# Helical Minibinder Recognition of an Eggerthellaceae VOC Protein

The target is a VOC domain-containing protein from Eggerthellaceae, and the sequence shown may be a single domain of it. All structures and changes in binding described here are computed, not measured.

Target: MYETIFNKWGPDQLSYTVKDIDAAVQEFYELFGAGPFLKMGPLHYESCTVRGEEADPEIVIALGMWGPMQVEFVQKTNDEAMLFDENGYGFNHVNVIVDNYDEAIAYLKEHGYEVGQEMHSSGKPIAYVDTMCGENIGHHIEIHEYNPVIDMTKKAREIWDGKSPWMDLQTVIAAMKES

Starting binder: MVQEMIDEAEEMLKELREKTKNEDILERLARIQKLLDKVIKAAKGMSEEDQNGYLAQLYVMLFNLEELRKEVEKQ

Computed backbone of the complex, before any changes:
């Protein structure tokens, strides 16, 4: 019997590499009604390797809901490597939240895909798997386990009055604590 | 709010390092400490408004530390 562990997991986020994160947020807000966006950073990973070479990238991130999907904008703010340097600006990867990181990575490696970027943040691993090279996929896949930021953007959308593309993190965190 | 979360994370790290000899858990705690040290260094000298850029990262850190606490208590 053929069995795939990936059919229990699916994409939850679209991620875009952007030149100007404020402009990208404004565009998605005006065009699609996406938001509110939570801005984070400048951030570093506790460790990062890109194509096997150590790097220390600094990024600013904005996260917000567009319908059932989270949208991420990433703006790199230093000269350190990120895998997305190879691809330029625009849609870069899909994120998949898994309940077992090692199983997900092993499965993709078994099917011929390599990890192009590997990171740790808050004690947990994150990978960008190089599925961009596949003829029919055309984007990377990000793998990490659950973290509460997913629920932050959903809560932010729930309490949003729609009048600004932005919501501050302290408002969302306070609202999550009341729940 | 940032400083309170930093203080809470440092207290949890100290507590959990004292409560376990599990090498895997200790390595995970060391990774969180490394990231927390980066946040403390980066936040130094920032305005309170600019420090708020670290709130989500600190929130995730505390969430993961609580998960580790549950693992330690099961050991």
């Amino acid at each position: 019997m053929y069995e795939t562990i990936f059919n229990k997991w699916g994409p939850d986020q679209l991620s875009y590499t952007v030149k100007d994160i404020d402009a990208a947020v404004q565009e998605f807000y005006e065009l699609f009604g996406a938001g509110p966006f939570l801005k984070m950073g400048p951030l570093h990973y506790e460790s990062c390797t890109v194509r096997g070479e150590e790097a220390d990238p600094e990024i600013v991130i904005a996260l917000g809901m567009w319908g059932p999907m989270q949208v991420e904008f990433v703006q790199k703010t230093n000269d350190e490597a990120m895998l997305f340097d190879e691809n330029g600006y625009g849609f870069n990867h899909v994120n998949v939240i898994v309940d077992n990181y090692d199983e997900a990575i092993a499965y993709l490696k078994e099917h011929g895909y390599e990890v192009g970027q590997e990171m740790h943040s808050s004690g947990k691993p994150i990978a960008y798997v190089d599925t961009m090279c596949g003829e029919n996929i055309g984007h990377h896949i990000e793998i990490h386990e659950y973290n509460p930021v997913i629920d932050m953007t959903k809560k932010a959308r729930e309490i949003w009055d729609g009048k600004s593309p932005w919501m501050d993190l302290q408002t969302v965190i306070a609202a999550m604590k009341e729940s | 709010m940032v400083q309170e979360m930093i203080d809470e994370a440092e207290e949890m790290l100290k507590e959990l390092r004292e409560k376990t000899k599990n090498e895997d858990i200790l390595e995970r705690l060391a990774r969180i400490q490394k990231l927390l040290d980066k946040v403390i260094k980066a936040a130094k000298g920032m305005s309170e408004e600019d420090q708020n850029g670290y709130l989500a990262q600190l929130y995730v850190m505390l969430f993961n530390l609580e998960e580790l606490r549950k693992e330690v208590e099961k050991q």

The site spans the target's segment from Met40 to Glu46, nearby Asp56, the turn from His120 to Lys124, and a largely nonpolar patch around Pro148, Met152 and Leu169. The 75-residue minibinder meets it mainly with its second and third helices. Each round mutates the baseline, the best design so far.

## Round 1: R28Q/Q57N/Y59R

Binder Arg28 grazes target Gly123, Gln57 hydrogen-bonds to the target's His44 backbone, and Tyr59 rests on target Pro148, Met152 and Ile173. Relative to the baseline, predicted binding deteriorates.

All the replacements merely brush the target. Asn57 is probably too short for the hydrogen bond, and charged Arg59 seems ill suited to a nonpolar patch. The baseline stays.

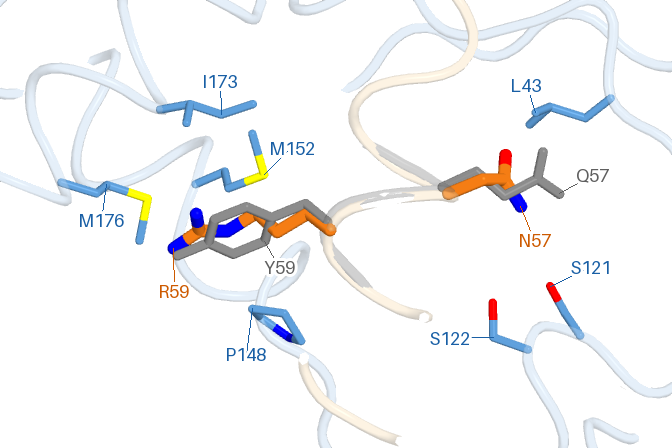
Y59R and Q57N near target Leu43, Pro148, Met152 and Ile173, with old side chains gray, new ones orange and target residues blue. Here and below, any dashes link polar atoms that lie close in one sampled model; the text counts only contacts that most of the models share.

## Round 2: Y54L/A56W

Binder Tyr54 hydrogen-bonds to the target's Pro42 backbone, while Ala56 touches target Met40 and Leu169. Following these mutations, the complex is predicted to be much less stable.

Leu54 finds no lasting contact, and Trp56 lies against target Met40, Leu43 and Val149. These contacts do not explain so large a loss. The pair is dropped.

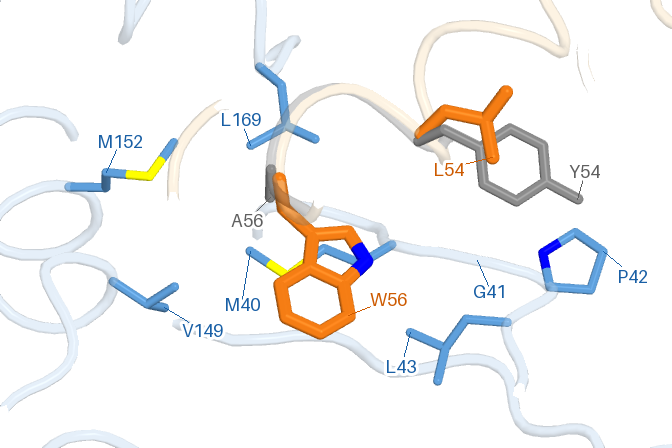
A56W and Y54L near target Met40, Pro42, Leu43 and Val149.

## Round 3: G53Q/V60N

Binder Gly53 makes a backbone-to-backbone hydrogen bond with target Gly41, and Val60 contacts target Asn147 and Pro148. The mutated form is expected to grip far less tightly.

No reliable bound structure emerges. A side chain at 53 may obstruct the close backbone approach, although Asn60 could also be responsible. Neither is kept.

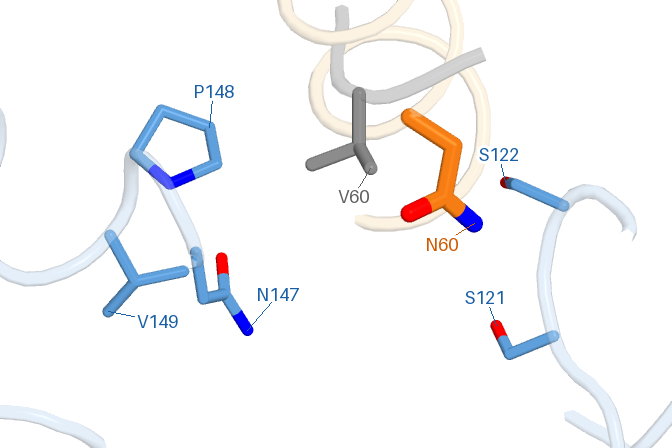
V60N near target Ser122, Asn147 and Pro148.

## Round 4: R31P/L35R/G53Y

Binder Arg31 contacts target Glu46 and hydrogen-bonds to His120. Binder Leu35 sits against target Glu46, Ser121 and Ser122, and Gly53 meets target Gly41. The predicted verdict is much weaker binding.

The model cannot place this binder with confidence. Proline may disrupt the helix, and the larger residues may crowd the interface. The baseline stands.

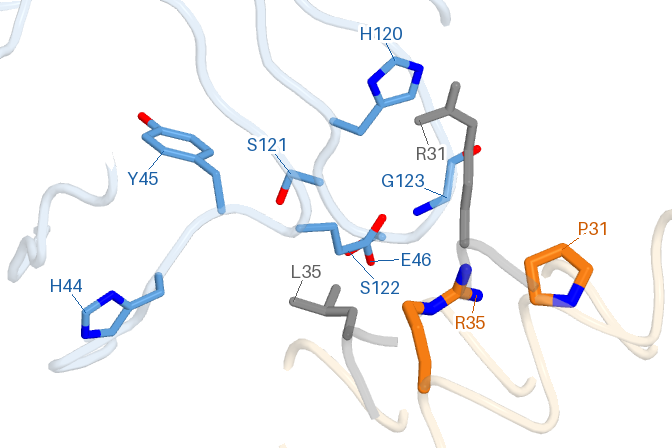
L35R and R31P near target Glu46, His120 and Ser122.

## Round 5: R31F/F63H

Binder Arg31 lies against target Glu46 and His120, and Phe63 against target Tyr146 and Pro148. The binder carrying both mutations outperforms the baseline in predicted binding.

Phe31 keeps both neighbors without the hydrogen bond, while His63 keeps only target Pro148. Binder Glu67 gains a salt bridge to target Lys124, which may contribute. This becomes the baseline.

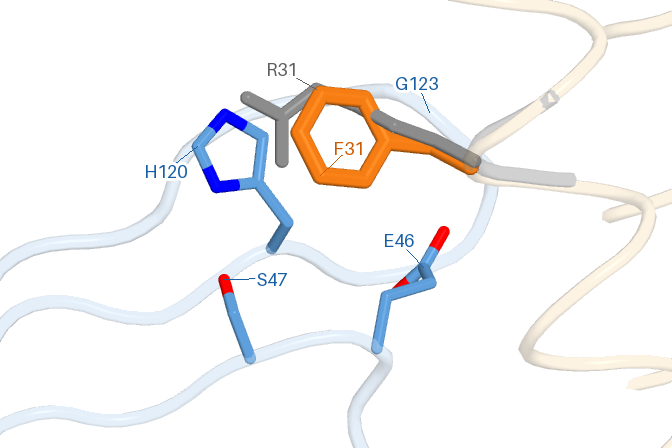
R31F near target Glu46 and His120.

## Round 6: F31D/A56P

Binder Phe31 rests on target Glu46 and His120, and Ala56 on target Met40 and Leu169. Computed binding remains essentially unchanged.

Pro56 preserves alanine's contacts. Asp31 puts a negative charge beside target Glu46, and the contacts do not explain why this is tolerated. Neither mutation is adopted.

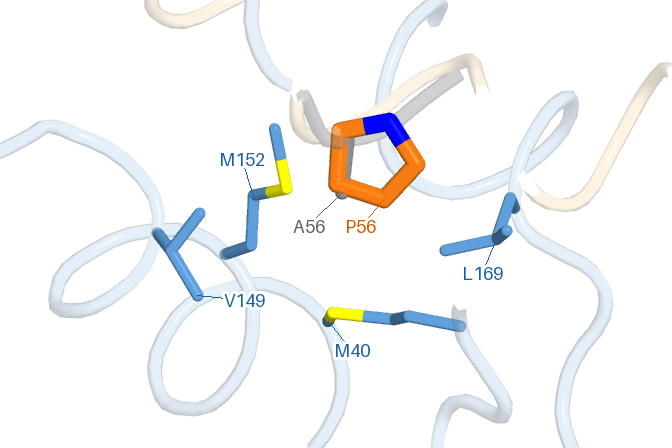
A56P near target Met40 and Leu169.

## Round 7: N52I/Y54Q/A56P

Binder Asn52 touches target Gln170, Tyr54 now contacts target Pro42 and hydrogen-bonds to His44, and Ala56 meets target Met40 and Leu169. The resulting complex is predicted to be about equally stable.

Ile52 shifts to target Leu169, and Gln54 hydrogen-bonds to target His44 and the Gly41 and Pro42 backbone. These polar contacts may simply replace bonds to water. The baseline stays.

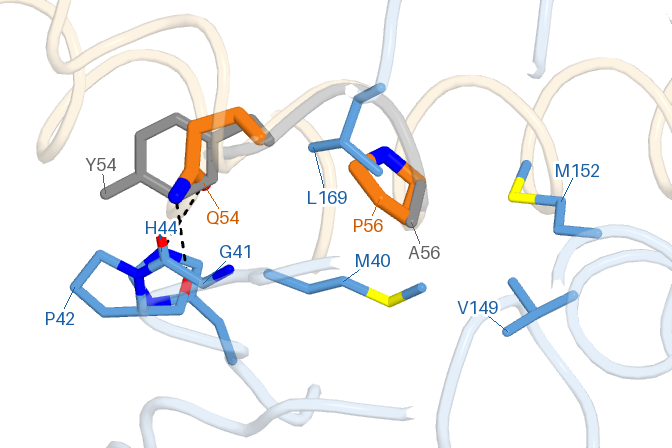
A56P and Y54Q near target Met40, Gly41, Pro42 and His44.

## Round 8: K38F/L55I

Binder Lys38 forms a salt bridge with target Asp56 and a hydrogen bond to the Tyr45 backbone. Binder Leu55 covers target Leu169 and Gln170. This form is modelled as gripping far less tightly.

Phe38 lies on target Tyr45 and Glu46 but cannot reproduce either polar interaction, a likely cause. Ile55 retains only target Leu169. Both are discarded.

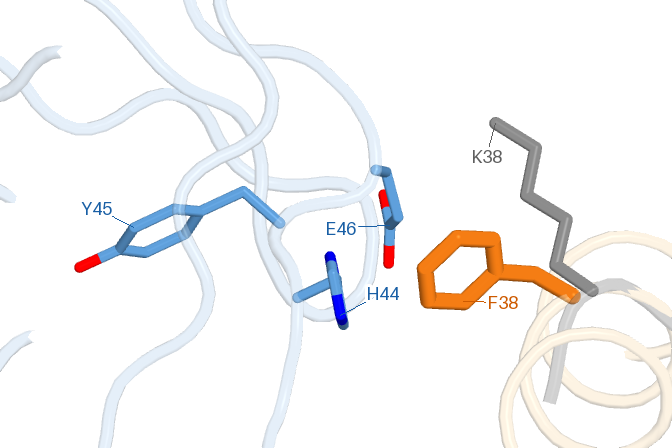
K38F near target His44, Tyr45 and Glu46, with the old binder overlaid on the new pose.

## Round 9: F31H/V60W

Binder Phe31 contacts target Glu46 and His120, and Val60 contacts target Asn147 and Pro148. The predicted verdict is improved binding.

His31 adds a hydrogen bond to target Glu46. Trp60 keeps valine's partners and reaches target Ser121, Ser122 and Lys124, hydrogen-bonding to Ser121. Its indole plausibly bridges two loops that valine cannot span. Both mutations enter the baseline.

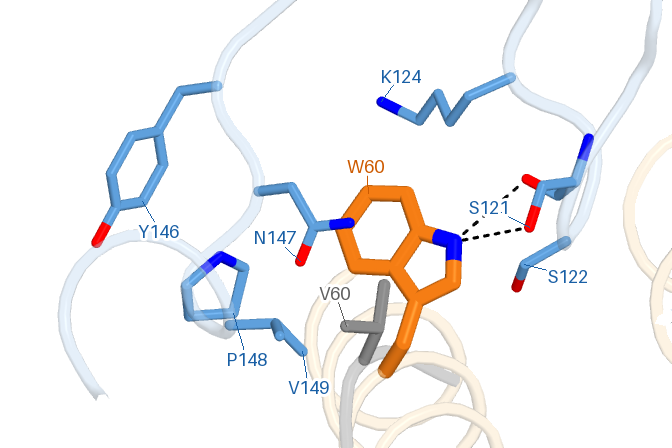
V60W near target Ser121, Ser122, Lys124, Asn147 and Pro148.

## Round 10: K34N/K38G

Binder Lys34 hydrogen-bonds to the target's Glu46 backbone, and Lys38 engages target His44, Tyr45 and Asp56. The double mutant falls far short of the baseline in predicted binding.

Neither replacement holds a contact, and binder His31 loses target Glu46 and His120. The long lysines apparently secure this side of the interface, and they are retained.

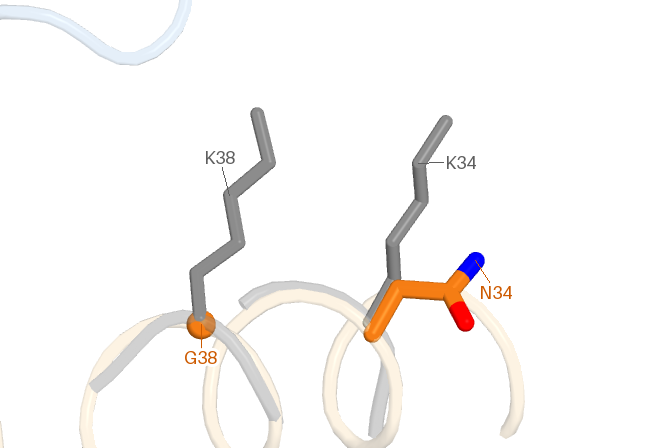
K38G and K34N, with the old binder overlaid on the new pose and no target residue near enough to draw.

## Round 11: L55N/W60V

Binder Leu55 rests on target Leu169 and Gln170, while Trp60 spans the target's Ser121 and Pro148 loops. Against the baseline, computed binding declines.

Asn55 trades nonpolar packing for a hydrogen bond to target Gln170, and Val60 no longer reaches the serines. The result is consistent with a useful tryptophan, though Asn55 may share the cost. The baseline holds.

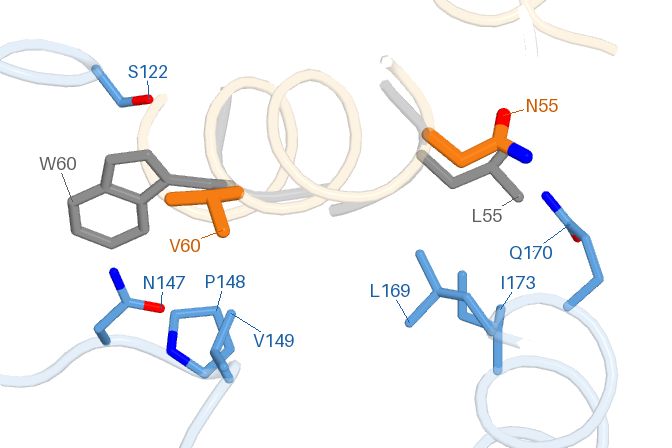
W60V and L55N near target Ser122, Pro148, Leu169 and Gln170.

## Round 12: N52I/Y54L

Binder Asn52 touches target Gln170, and Tyr54 contacts target Pro42 and hydrogen-bonds to His44. After mutation, the predicted stability of the complex is about the same.

Ile52 still meets target Gln170, and Leu54 keeps only target Pro42. The tyrosine's hydrogen bond seems dispensable here. Neither change is carried forward.

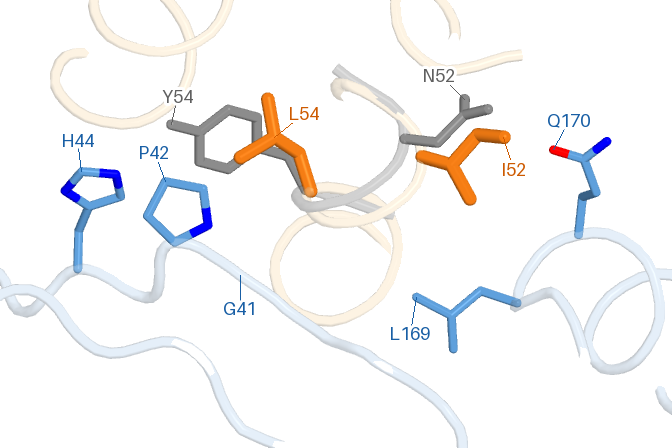
Y54L and N52I near target Pro42, His44 and Gln170.

## Round 13: L35I/K38H/Q57M

Binder Leu35 nestles between the target's His44–Glu46 segment and Ser121–Ser122. Binder Lys38 pairs with target Asp56, and Gln57 bonds to the target's His44 backbone. This form is expected to grip much more weakly.

Ile35 touches only target Ser122 and Gly123. His38 bonds to the target's His44 backbone but lacks the salt bridge, and Met57 makes only glancing contact. These losses probably combine to loosen the segment, and the set is rejected.

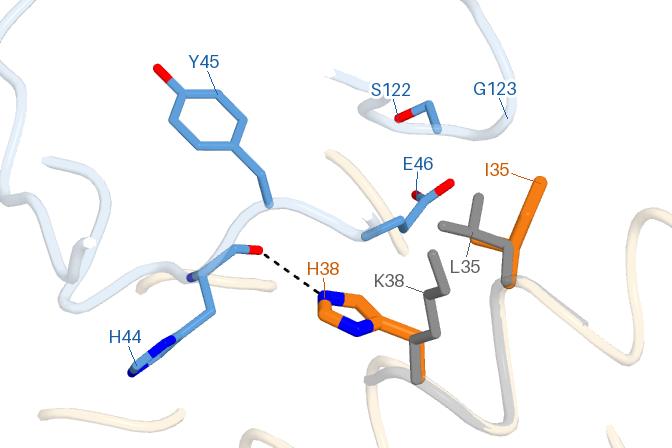
L35I and K38H near target His44, Glu46 and Ser122, with the old binder overlaid on the new pose.

## Round 14: K34R/K38W/N52T

Binder Lys34 engages target Glu46, Lys38 holds target Tyr45 and Asp56, and Asn52 touches target Gln170. The computed verdict is greatly worsened binding.

Arg34 keeps its charge but has no lasting partner, and Thr52 only skims the surface. Trp38 leans on target Leu43 and His44, suggesting that bulk cannot replace lysine's polar bonds. The baseline stays.

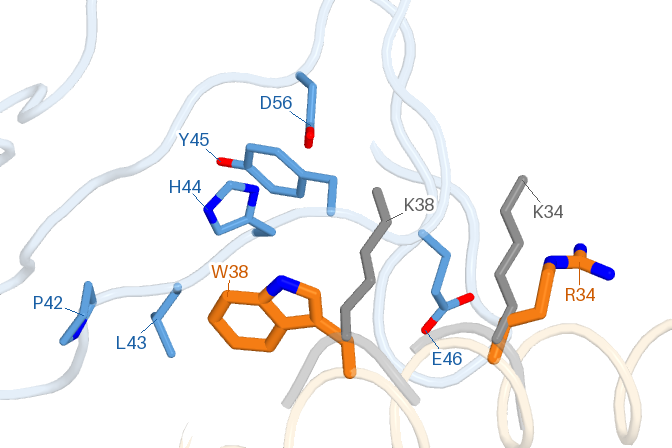
K38W and K34R near target Leu43, His44, Glu46 and Asp56.

## Round 15: A42S/Y54L/A56W

Binder Ala42 grazes target His44, Tyr54 contacts target Pro42 and His44, and Ala56 now touches target Met40 and Val149. This variant surpasses the baseline in predicted binding.

Ser42 hydrogen-bonds to target His44, which Leu54 now only brushes. Trp56 spreads across target Met40, Asn147, Pro148, Val149 and Met152. Y54L/A56W fared poorly in round 2, so context matters: Ser42 may replace the tyrosine's bond, and binder Trp60 may help orient Trp56. All three mutations are carried forward.

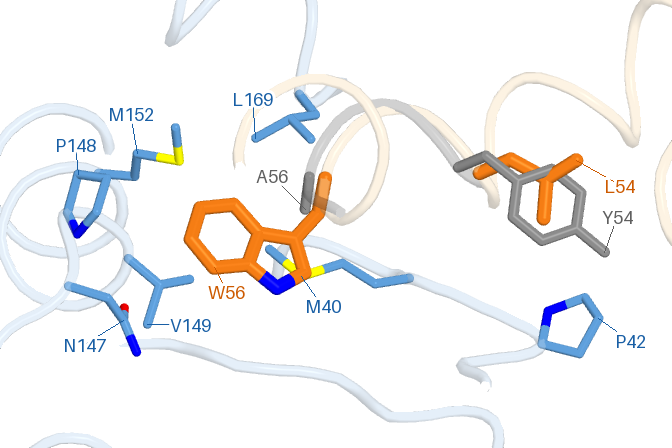
A56W and Y54L near target Met40, Pro42, Pro148, Val149 and Met152.

## Round 16: K34Q/K38Q/N64S

Binder Lys34 rests on target Glu46, Lys38 holds target Tyr45 and Asp56, and Asn64 hydrogen-bonds to target Ser122. Predicted binding deteriorates sharply.

None of the replacements maintains contact, and the binder shifts on the target. Neutral glutamine cannot form the salt bridge, which probably contributes. The baseline is unchanged.

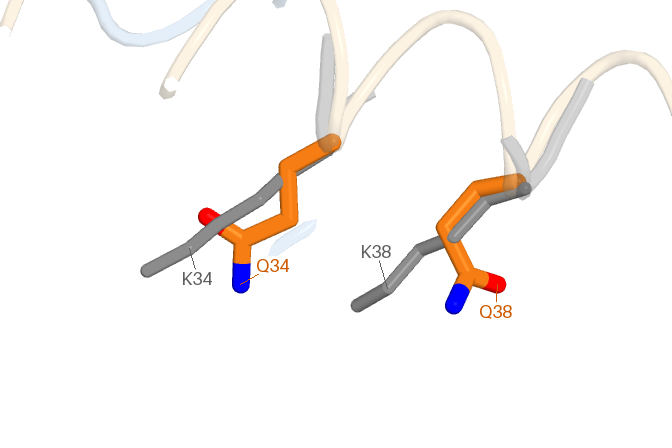
K38Q and K34Q, with the old binder overlaid on the new pose and no target residue near enough to draw.

## The final design

The best design comes from round 15 and differs from the start by R31H/A42S/Y54L/A56W/V60W/F63H. It is predicted to bind far better than the starting binder, through a confidently modelled interface.

Final binder: MVQEMIDEAEEMLKELREKTKNEDILERLAHIQKLLDKVIKSAKGMSEEDQNGLLWQLYWMLHNLEELRKEVEKQ

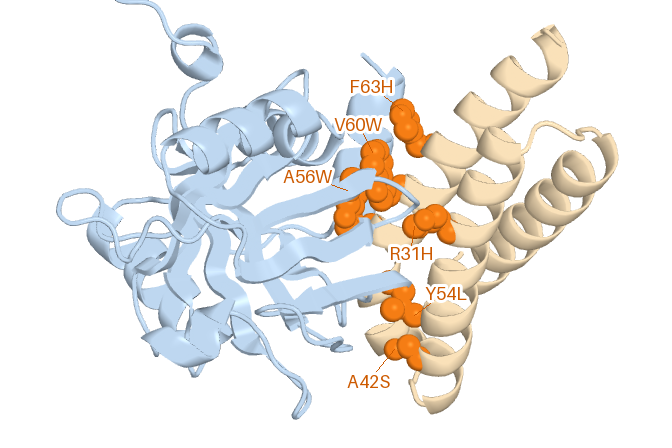
The whole final complex, with the target pale blue, the binder pale orange and side chains that differ from the start as orange spheres.

## What the target wants from a binder

On the second helix, the predictions favor lysine at 38, reaching target Asp56 and the Tyr45 backbone. Every variant replacing it suffers a large predicted loss, although each carries other mutations. Binder Lys34 and Leu35 support this region, while His31 and Ser42 offer hydrogen bonds to target Glu46 and His44.

On the third helix, they favor glycine at 53 against target Gly41, glutamine at 57 for the target's His44 backbone, and tryptophan at 60 between the target's Ser121 and Pro148 loops. Binder Leu55 and Tyr59 suit the patch around target Gln170, Ile173 and Met152. Trp56 fits there in the final context, while binder positions 52 and 54 appear more permissive.

The predictions argue against removing the charge at binder position 38, adding bulk at 53, shortening 57 or placing a charge at 59. Because the mutations arrive in groups, each preference remains an inference.